# Side-chain changes in a minibinder against sarcosine oxidase subunit gamma

This site on sarcosine oxidase subunit gamma from Sphingomonadales poses a problem of mixed chemistry. Much of it consists of loops, where nonpolar side chains lie among charges and exposed backbone. A binder must cover the former without stranding the latter.

Target sequence: MTDVTIEHLGRTPLHVLELWGDPKVAAKRIAKTLGHDLPKVGRAEGDLVRLSPTTWLVEGDVAALKQALGDDGALTPTGGGYERVRLSGPAWRSLLMEGALFDAESPAFGIDSVVTTPIDHIAVTLRVESENACLAYVPASHAADLLRFWQLSAGGLPQ

Starting binder sequence: GEEEQKRTLREALRAVEGFFLSEQERYWRFDEEVYQGYRARVEELASLLNAAKAESALDLFRETLAYVLIMAESRREWDRKYGGRRGRRR

Predicted structure:
């Protein structure tokens, strides 16, 4: 099975949440506001994608999160710095193996797993959306190059 | 005091962040020799966090370490399965 669809979703409003207050206290307060826990390292949940031990990408409106955060961190808009790409279809994991520098076919890379990795020398953050789809957050300045790389890679995938 | 403990916690969180970023770069580059010094770095940071009584940072470090170990193995498995880049673009 070699079918993969590469869908350029374009830019999205994003913030970076950085947390420097007590993670147990601040995370509990934030989780109450979100209706779910802050995702753990290597995870995503809802509109949050964890980038590192102290940072997350946040999609959408952040007004309530700003209030809950208080003095325990910062929310910084990314502007149009990222574009989203969806890789979908039965071969999306196989496409990623063509340069991802991690085992994208592992069961450990399951729904809402998050990996940041260079692909074709471009740092990309990946979130598994479902069994058949993965979202990639791509630096906007490199999005066209990465799409071209994936389009060529998809043409060479074995059946 | 309380002010000192807040500053200590913030410094501890930055140390965990630094560890994560450093280890992420290493597994991207794939450097087998880095794994040999790995335990010493882990033990040193854990000791510093424990001495600072930065319980929240120590918990986050354990969580971070679990992820880093998974990713290091994942890179090794990728290398074994696919042996570097196929058809490198120019």
């Amino acid at each position: 099975m070699t079918d993969v669809t590469i869908e350029h979703l374009g830019r999205t409003p994003l913030h970076v949440l950085e947390l420097w207050g007590d993670p147990k206290v601040a995370a509990k307060r934030i989780a109450k506001t979100l209706g779910h826990d802050l995702p753990k390292v290597g995870r995503a949940e809802g509109d949050l994608v964890r980038l590192s031990p102290t940072t997350w990408l946040v999609e959408g409106d952040v007004a309530a999160l700003k209030q809950a955060l208080g003095d325990d961190g910062a929310l910084t808009p990314t502007g149009g710095g990222y574009e989203r790409v969806r890789l979908s279809g039965p071969a999306w994991r196989s496409l990623l193996m063509e340069g991802a520098l991690f085992d994208a076919e592992s069961p450990a890379f399951g729904i809402d797993s998050v990996v940041t990795t260079p692909i074709d020398h471009i740092a990309v953050t990946l979130r598994v959306e479902s069994e058949n789809a993965c979202l990639a957050y791509v630096p906007a300045s490199h999005a066209a190059d990465l799409l071209r790389f994936w389009q060529l890679s998809a043409g060479g995938l074995p059946q | 005091g309380e002010e000192e403990q807040k500053r200590t916690l913030r410094e501890a969180l930055r140390a965990v962040e630094g560890f994560f970023l450093s280890e992420q770069e290493r597994y991207w580059r794939f450097d087998e020799e880095v794994y040999q010094g790995y335990r010493a770095r882990v033990e040193e940071l854990a000791s510093l966090l424990n001495a600072a009584k930065a319980e929240s940072a120590l918990d986050l470090f354990r969580e971070t370490l679990a992820y880093v170990l998974i990713m290091a193995e994942s890179r090794r498995e990728w290398d074994r399965k696919y042996g570097g880049r196929r058809g490198r673009r120019r």

The 90-residue binder approaches mainly through its first and third helices. All structures and outcomes here are computed, and none is experimentally confirmed. Each mutant is built from and compared with the current lead, initially the starting binder.

## 1. Position 82

The change is Y to E at position 82, where the third-helix tyrosine packs against target M97 and hydrogen-bonds to target E105. This mutant is predicted to be a far weaker binder than the current lead, with no reliable placement. Glutamate probably covers the methionine poorly and repels E105.

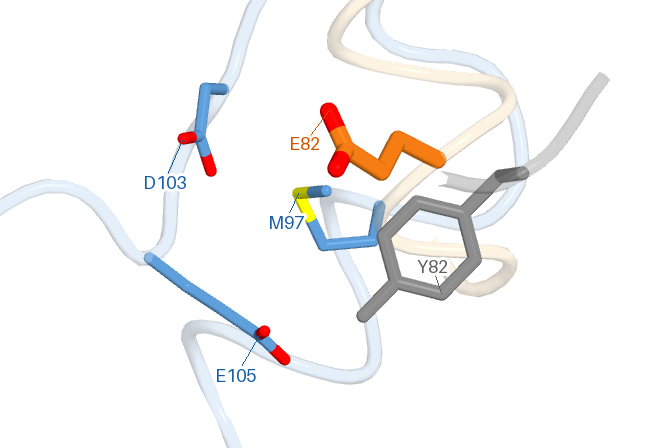
Y to E at position 82, overlaid on the earlier pose near target M97, D103 and E105, with the old side chain gray, the new orange and target residues blue. Dashes in these pictures mark polar contacts in a single prediction; some don't hold up in repeat predictions, and the text doesn't count them.

## 2. Positions 20, 67 and 86

The changes are F to H at position 20, Y to E at 67 and R to N at 86. Binder F20 rests on target S52 and P53, binder Y67 contacts target V41, G42 and the V114 backbone, and binder R86 pairs with target E98. Together they appear to impair predicted binding severely. No dependable pose emerges; lost aromatic packing is a plausible but unisolated cause.

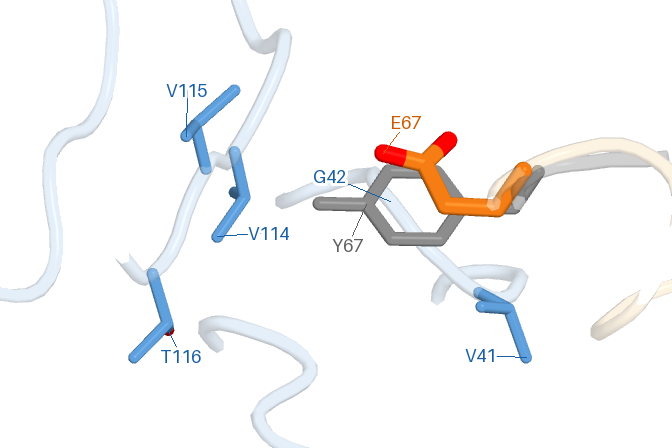
Y to E at position 67, with target V41, G42 and V114.

## 3. Positions 27, 70 and 82

This mutant combines Y to R at position 27, I to M at 70 and Y to W at 82. Of the old residues, only binder Y82 steadily touches the target, at M97 and E105. The mutant looks like a better binder in the prediction and becomes the current lead, carrying all three changes forward.

Binder R27 reaches target L101 and P118, while binder M70 makes no steady contact. Binder W82 keeps target M97 without the E105 hydrogen bond, and binder W28 loses target T116 and T117. No single change can be credited.

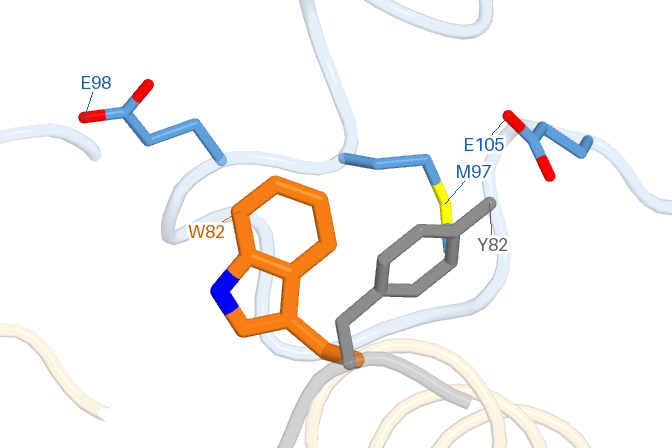
Y to W at position 82, with target M97, E98 and E105.

## 4. Position 71

M to R at position 71 replaces a third-helix methionine lying against target F102 and V115. Per the model, this probably impairs recognition greatly. Arginine keeps V115 and hydrogen-bonds to the target T116 backbone, but loses F102. A charge seems ill suited to this nonpolar patch.

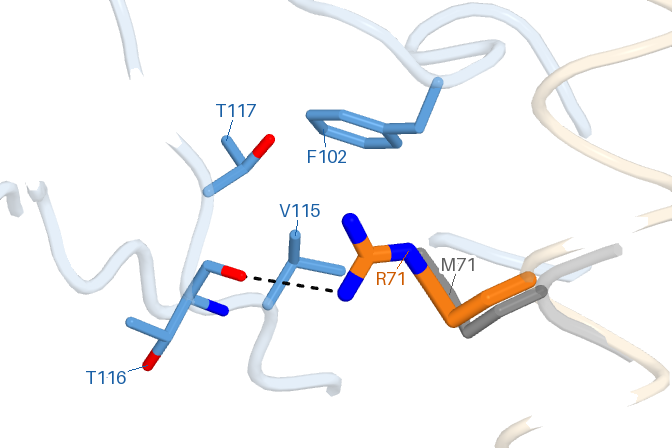
M to R at position 71, with target F102, V115 and T116.

## 5. Position 20

F to Y at position 20 alters a first-helix ring resting on target L51, S52 and P53. Predicted binding is essentially unchanged, and the current lead stays. Tyrosine still covers S52 and P53 and hydrogen-bonds to the L51 backbone, which may merely repay the cost of burying its hydroxyl.

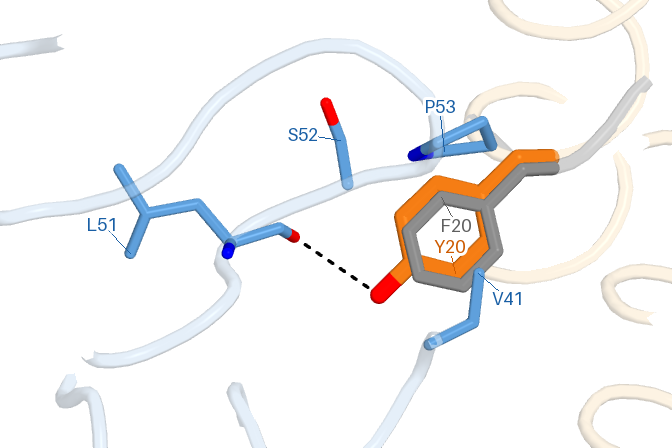
F to Y at position 20, with target L51, S52 and P53.

## 6. Positions 9, 20 and 60

The changes are L to M at position 9, F to I at 20 and L to F at 60. Binder L9 touches target D22, while binder F20 and L60 both meet target P53. Computed binding is much lower, and the pose is unresolved. All three remain nonpolar, suggesting that shape matters too.

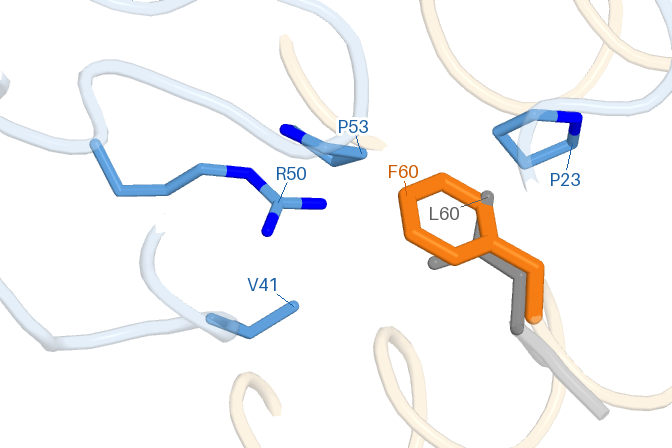
L to F at position 60, with target P23, V41, R50 and P53.

## 7. Position 60

L to K at position 60 replaces the third-helix leucine against target P53. The mutant is expected to be a far weaker binder and cannot be placed confidently. Lysine probably fits the proline poorly and brings positive charge near target R50.

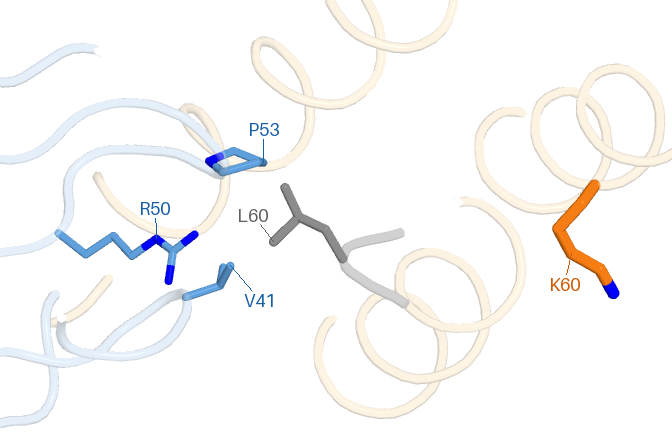
L to K at position 60, overlaid on the earlier pose near target V41, R50 and P53.

## 8. Positions 10, 60 and 67

This mutant has R to K at position 10, L to V at 60 and Y to R at 67. The old residues respectively graze target W20, cover target P53 and lie over target V41 and G42. The combination appears to damage modelled binding heavily, leaving no credible pose. A shortened side chain at 60 or a charge at 67 could each be responsible.

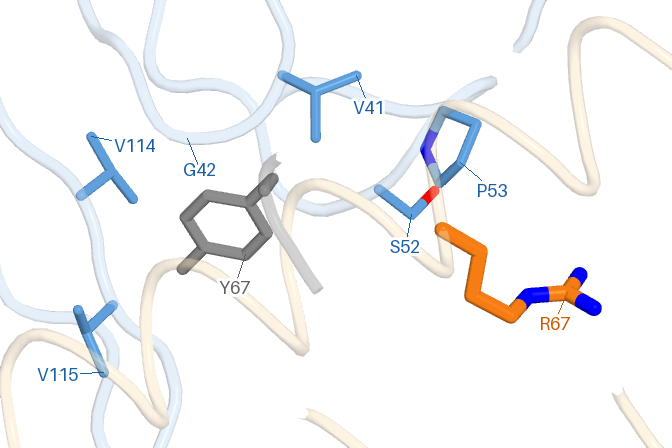
Y to R at position 67, overlaid on the earlier pose near target V41, G42 and V114.

## 9. Positions 17, 63 and 77

The changes are E to D at position 17, E to W at 63 and E to R at 77. Binder E17 hydrogen-bonds to target S52 and T54, binder E63 forms a salt bridge with target R50, and binder E77 sits near the like charge of target D103. The mutant looks like a much worse binder in the model, with an uncertain pose. Disrupted polar contacts at 17 and 63 may outweigh any relief of repulsion at 77.

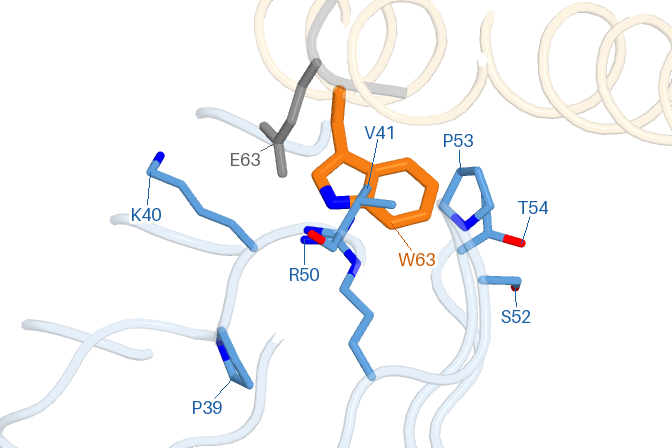
E to W at position 63, overlaid on the earlier pose near target K40, V41 and R50.

## 10. Position 9

L to V at position 9 shortens a first-helix residue touching target D22. Per the model, recognition probably remains intact, and the current lead is kept. Valine only brushes target D22 and P23, so this contact seems to contribute little.

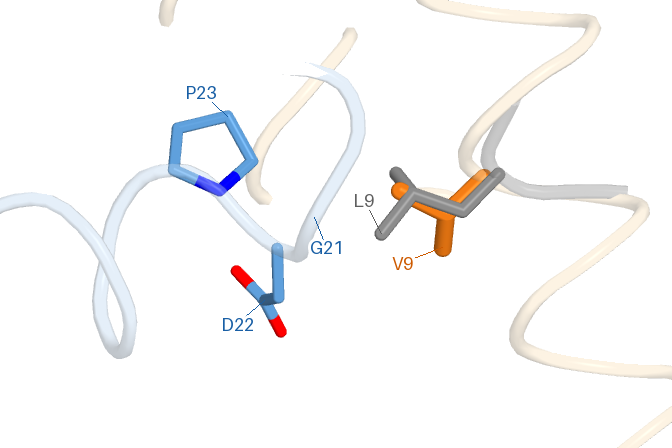
L to V at position 9, with target G21, D22 and P23.

## 11. Positions 74, 81 and 89

The changes are S to A at position 74, K to N at 81 and R to E at 89. Binder S74 hydrogen-bonds to the target D103 backbone, binder K81 pairs with that residue's carboxylate, and binder R89 skims target E98. Predicted binding is sharply weakened, and no trustworthy pose remains. Removing a hydroxyl and two positive charges probably suits this acidic loop badly.

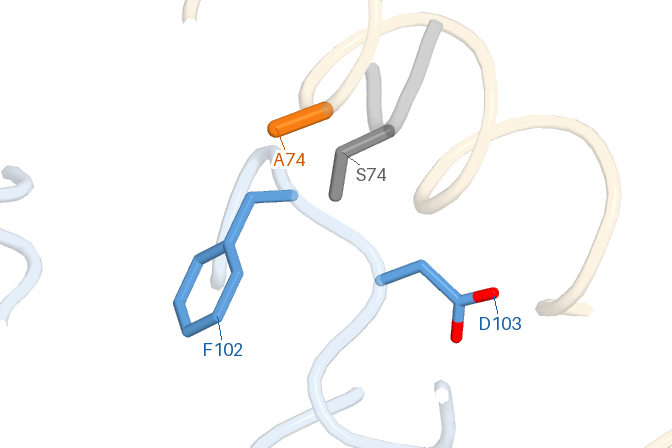
S to A at position 74, overlaid on the earlier pose near target F102 and D103.

## 12. Position 63

E to K at position 63 reverses a third-helix charge. The glutamate pairs with target R50, lies against target K40 and V41, and hydrogen-bonds to the V41 backbone. Computed binding is far lower, without a settled pose. Lysine presumably turns attraction to R50 into repulsion and cannot accept that hydrogen bond.

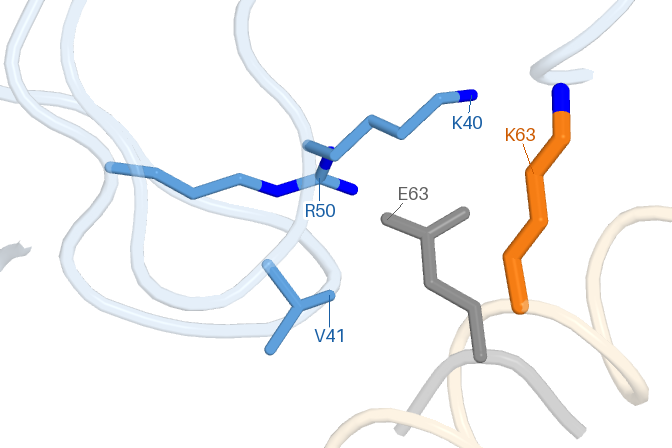
E to K at position 63, overlaid on the earlier pose near target K40, V41 and R50.

## 13. Positions 27, 55 and 82

This mutant has R to Y at position 27, E to S at 55 and W to Y at 82. The old residues respectively contact target L101 and P118, graze target K24 and cover target M97. Its predicted binding is about that of the current lead, which stays.

Binder Y27 and S55 touch the target only lightly, while binder Y82 meets target M97 and E98. With two changes from mutant 3 undone, M70 may explain that earlier gain, although its contacts do not show how and S55 complicates the comparison.

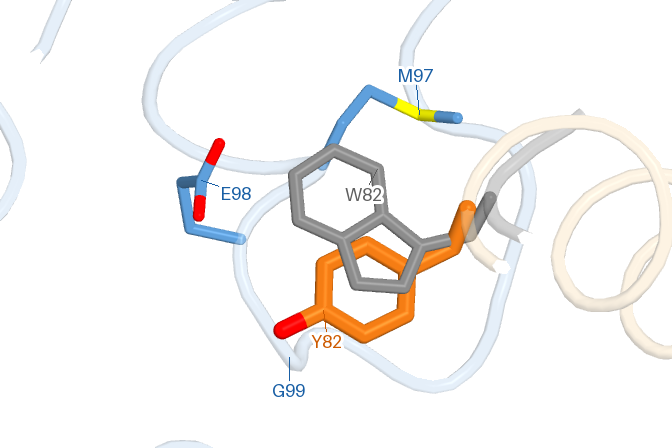
W to Y at position 82, with target M97, E98 and G99.

## 14. Positions 20, 56 and 67

The changes are F to E at position 20, S to G at 56 and Y to F at 67. Binder F20 covers target L51 through P53, while binder S56 and Y67 hydrogen-bond to target D22 and the V114 backbone, respectively. Together they appear to impair predicted binding. Binder E20 has no steady contact and both hydrogen bonds vanish, although binder F67 still covers target V41 and G42. Any of these losses could contribute.

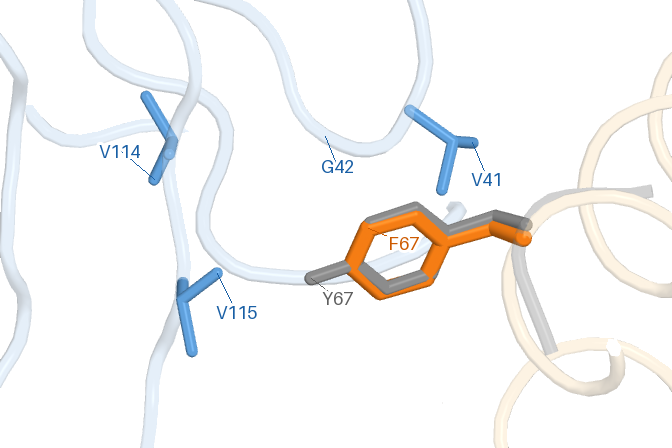
Y to F at position 67, with target V41, G42 and V114.

## 15. Position 59

D to W at position 59 replaces a third-helix aspartate paired with target K24. The modelled mutant looks like a far worse binder. The pose shifts and tryptophan finds no lasting partner, suggesting that the salt bridge helps position the helix or that the ring is too bulky.

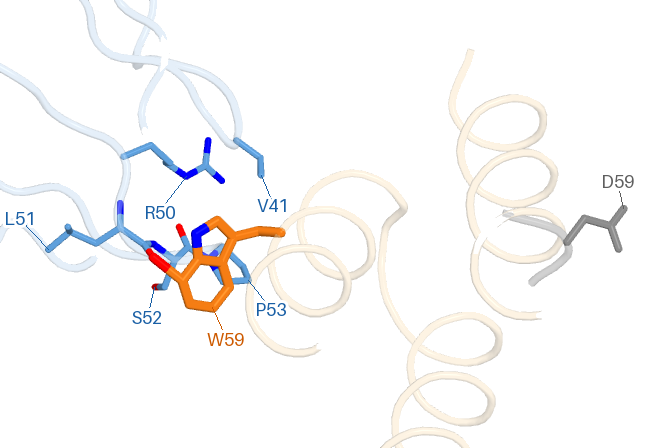
D to W at position 59, with the old binder laid onto the new pose near target V41, R50 and P53.

## 16. Position 62

R to E at position 62 affects a third-helix residue with no steady target contact. Per the model, it probably enhances recognition, and the mutant becomes the current lead. Glutamate makes no steady contact either, and binder R86 loses its salt bridge to target E98, so contacts do not explain the gain. Longer-range attraction to target K24, K40 and R50 is one possibility.

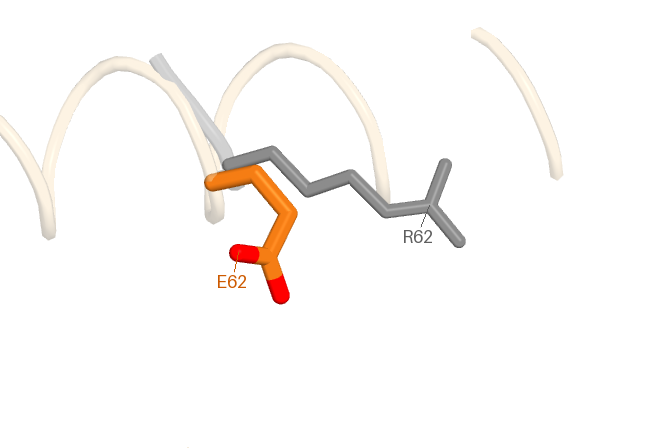
R to E at position 62, with no target residue close enough to draw.

## 17. Positions 17, 55 and 71

The changes are E to A at position 17, E to D at 55 and M to Y at 71. Binder E17 hydrogen-bonds to target S52 and T54, binder E55 now pairs with target K24, and binder M71 covers target F102 and V115. Predicted binding is greatly weakened. Binder A17 and D55 lose those polar contacts, while binder Y71 trades V115 for a hydrogen bond to target T117. The losses probably outweigh that bond.

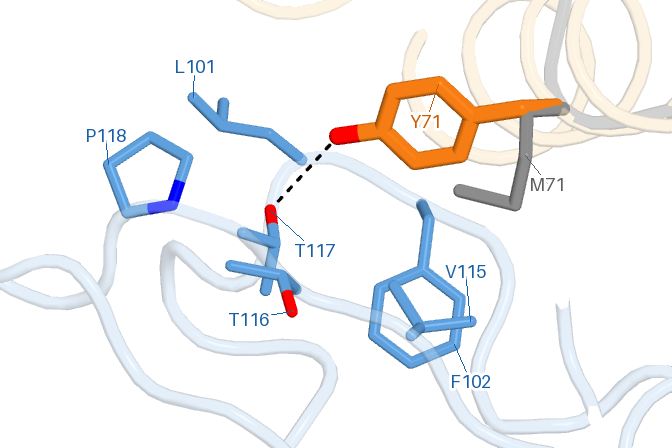
M to Y at position 71, with target F102, V115 and T117.

## What the target favors

The best design is mutant 16, carrying R27, E62, M70 and W82. It has a confidently modelled interface and is predicted to bind far better than the start.

Final binder sequence: GEEEQKRTLREALRAVEGFFLSEQERRWRFDEEVYQGYRARVEELASLLNAAKAESALDLFEETLAYVLMMAESRREWDRKWGGRRGRRR

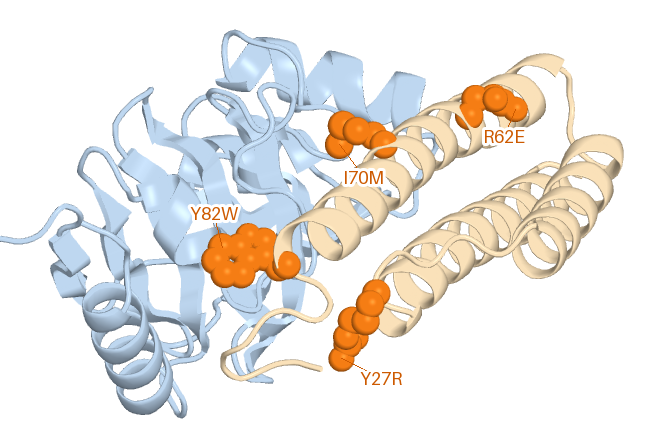
The final complex, with the target pale blue, the binder pale orange and side chains that differ from the start as orange spheres.

The predictions favor nonpolar cover from binder L60 on target P53 and binder M71 on target F102 and V115, with F or Y at 20 beside target P53 and Y or W at 82 on target M97. They favor acids at binder 59 and 63, facing target K24 and R50, and at nearby 62.

Evidence for keeping binder E17, S56, Y67, S74 and K81 comes only from combined changes, and binder W78, which lies along the target from M97 to F102, is untested. Position 9 tolerates valine. The predictions disfavor lysine at binder 60 or 63, arginine at 71, glutamate at 82 and tryptophan at 59, and they suggest that a new hydrogen bond is a poor exchange for well-fitted nonpolar packing.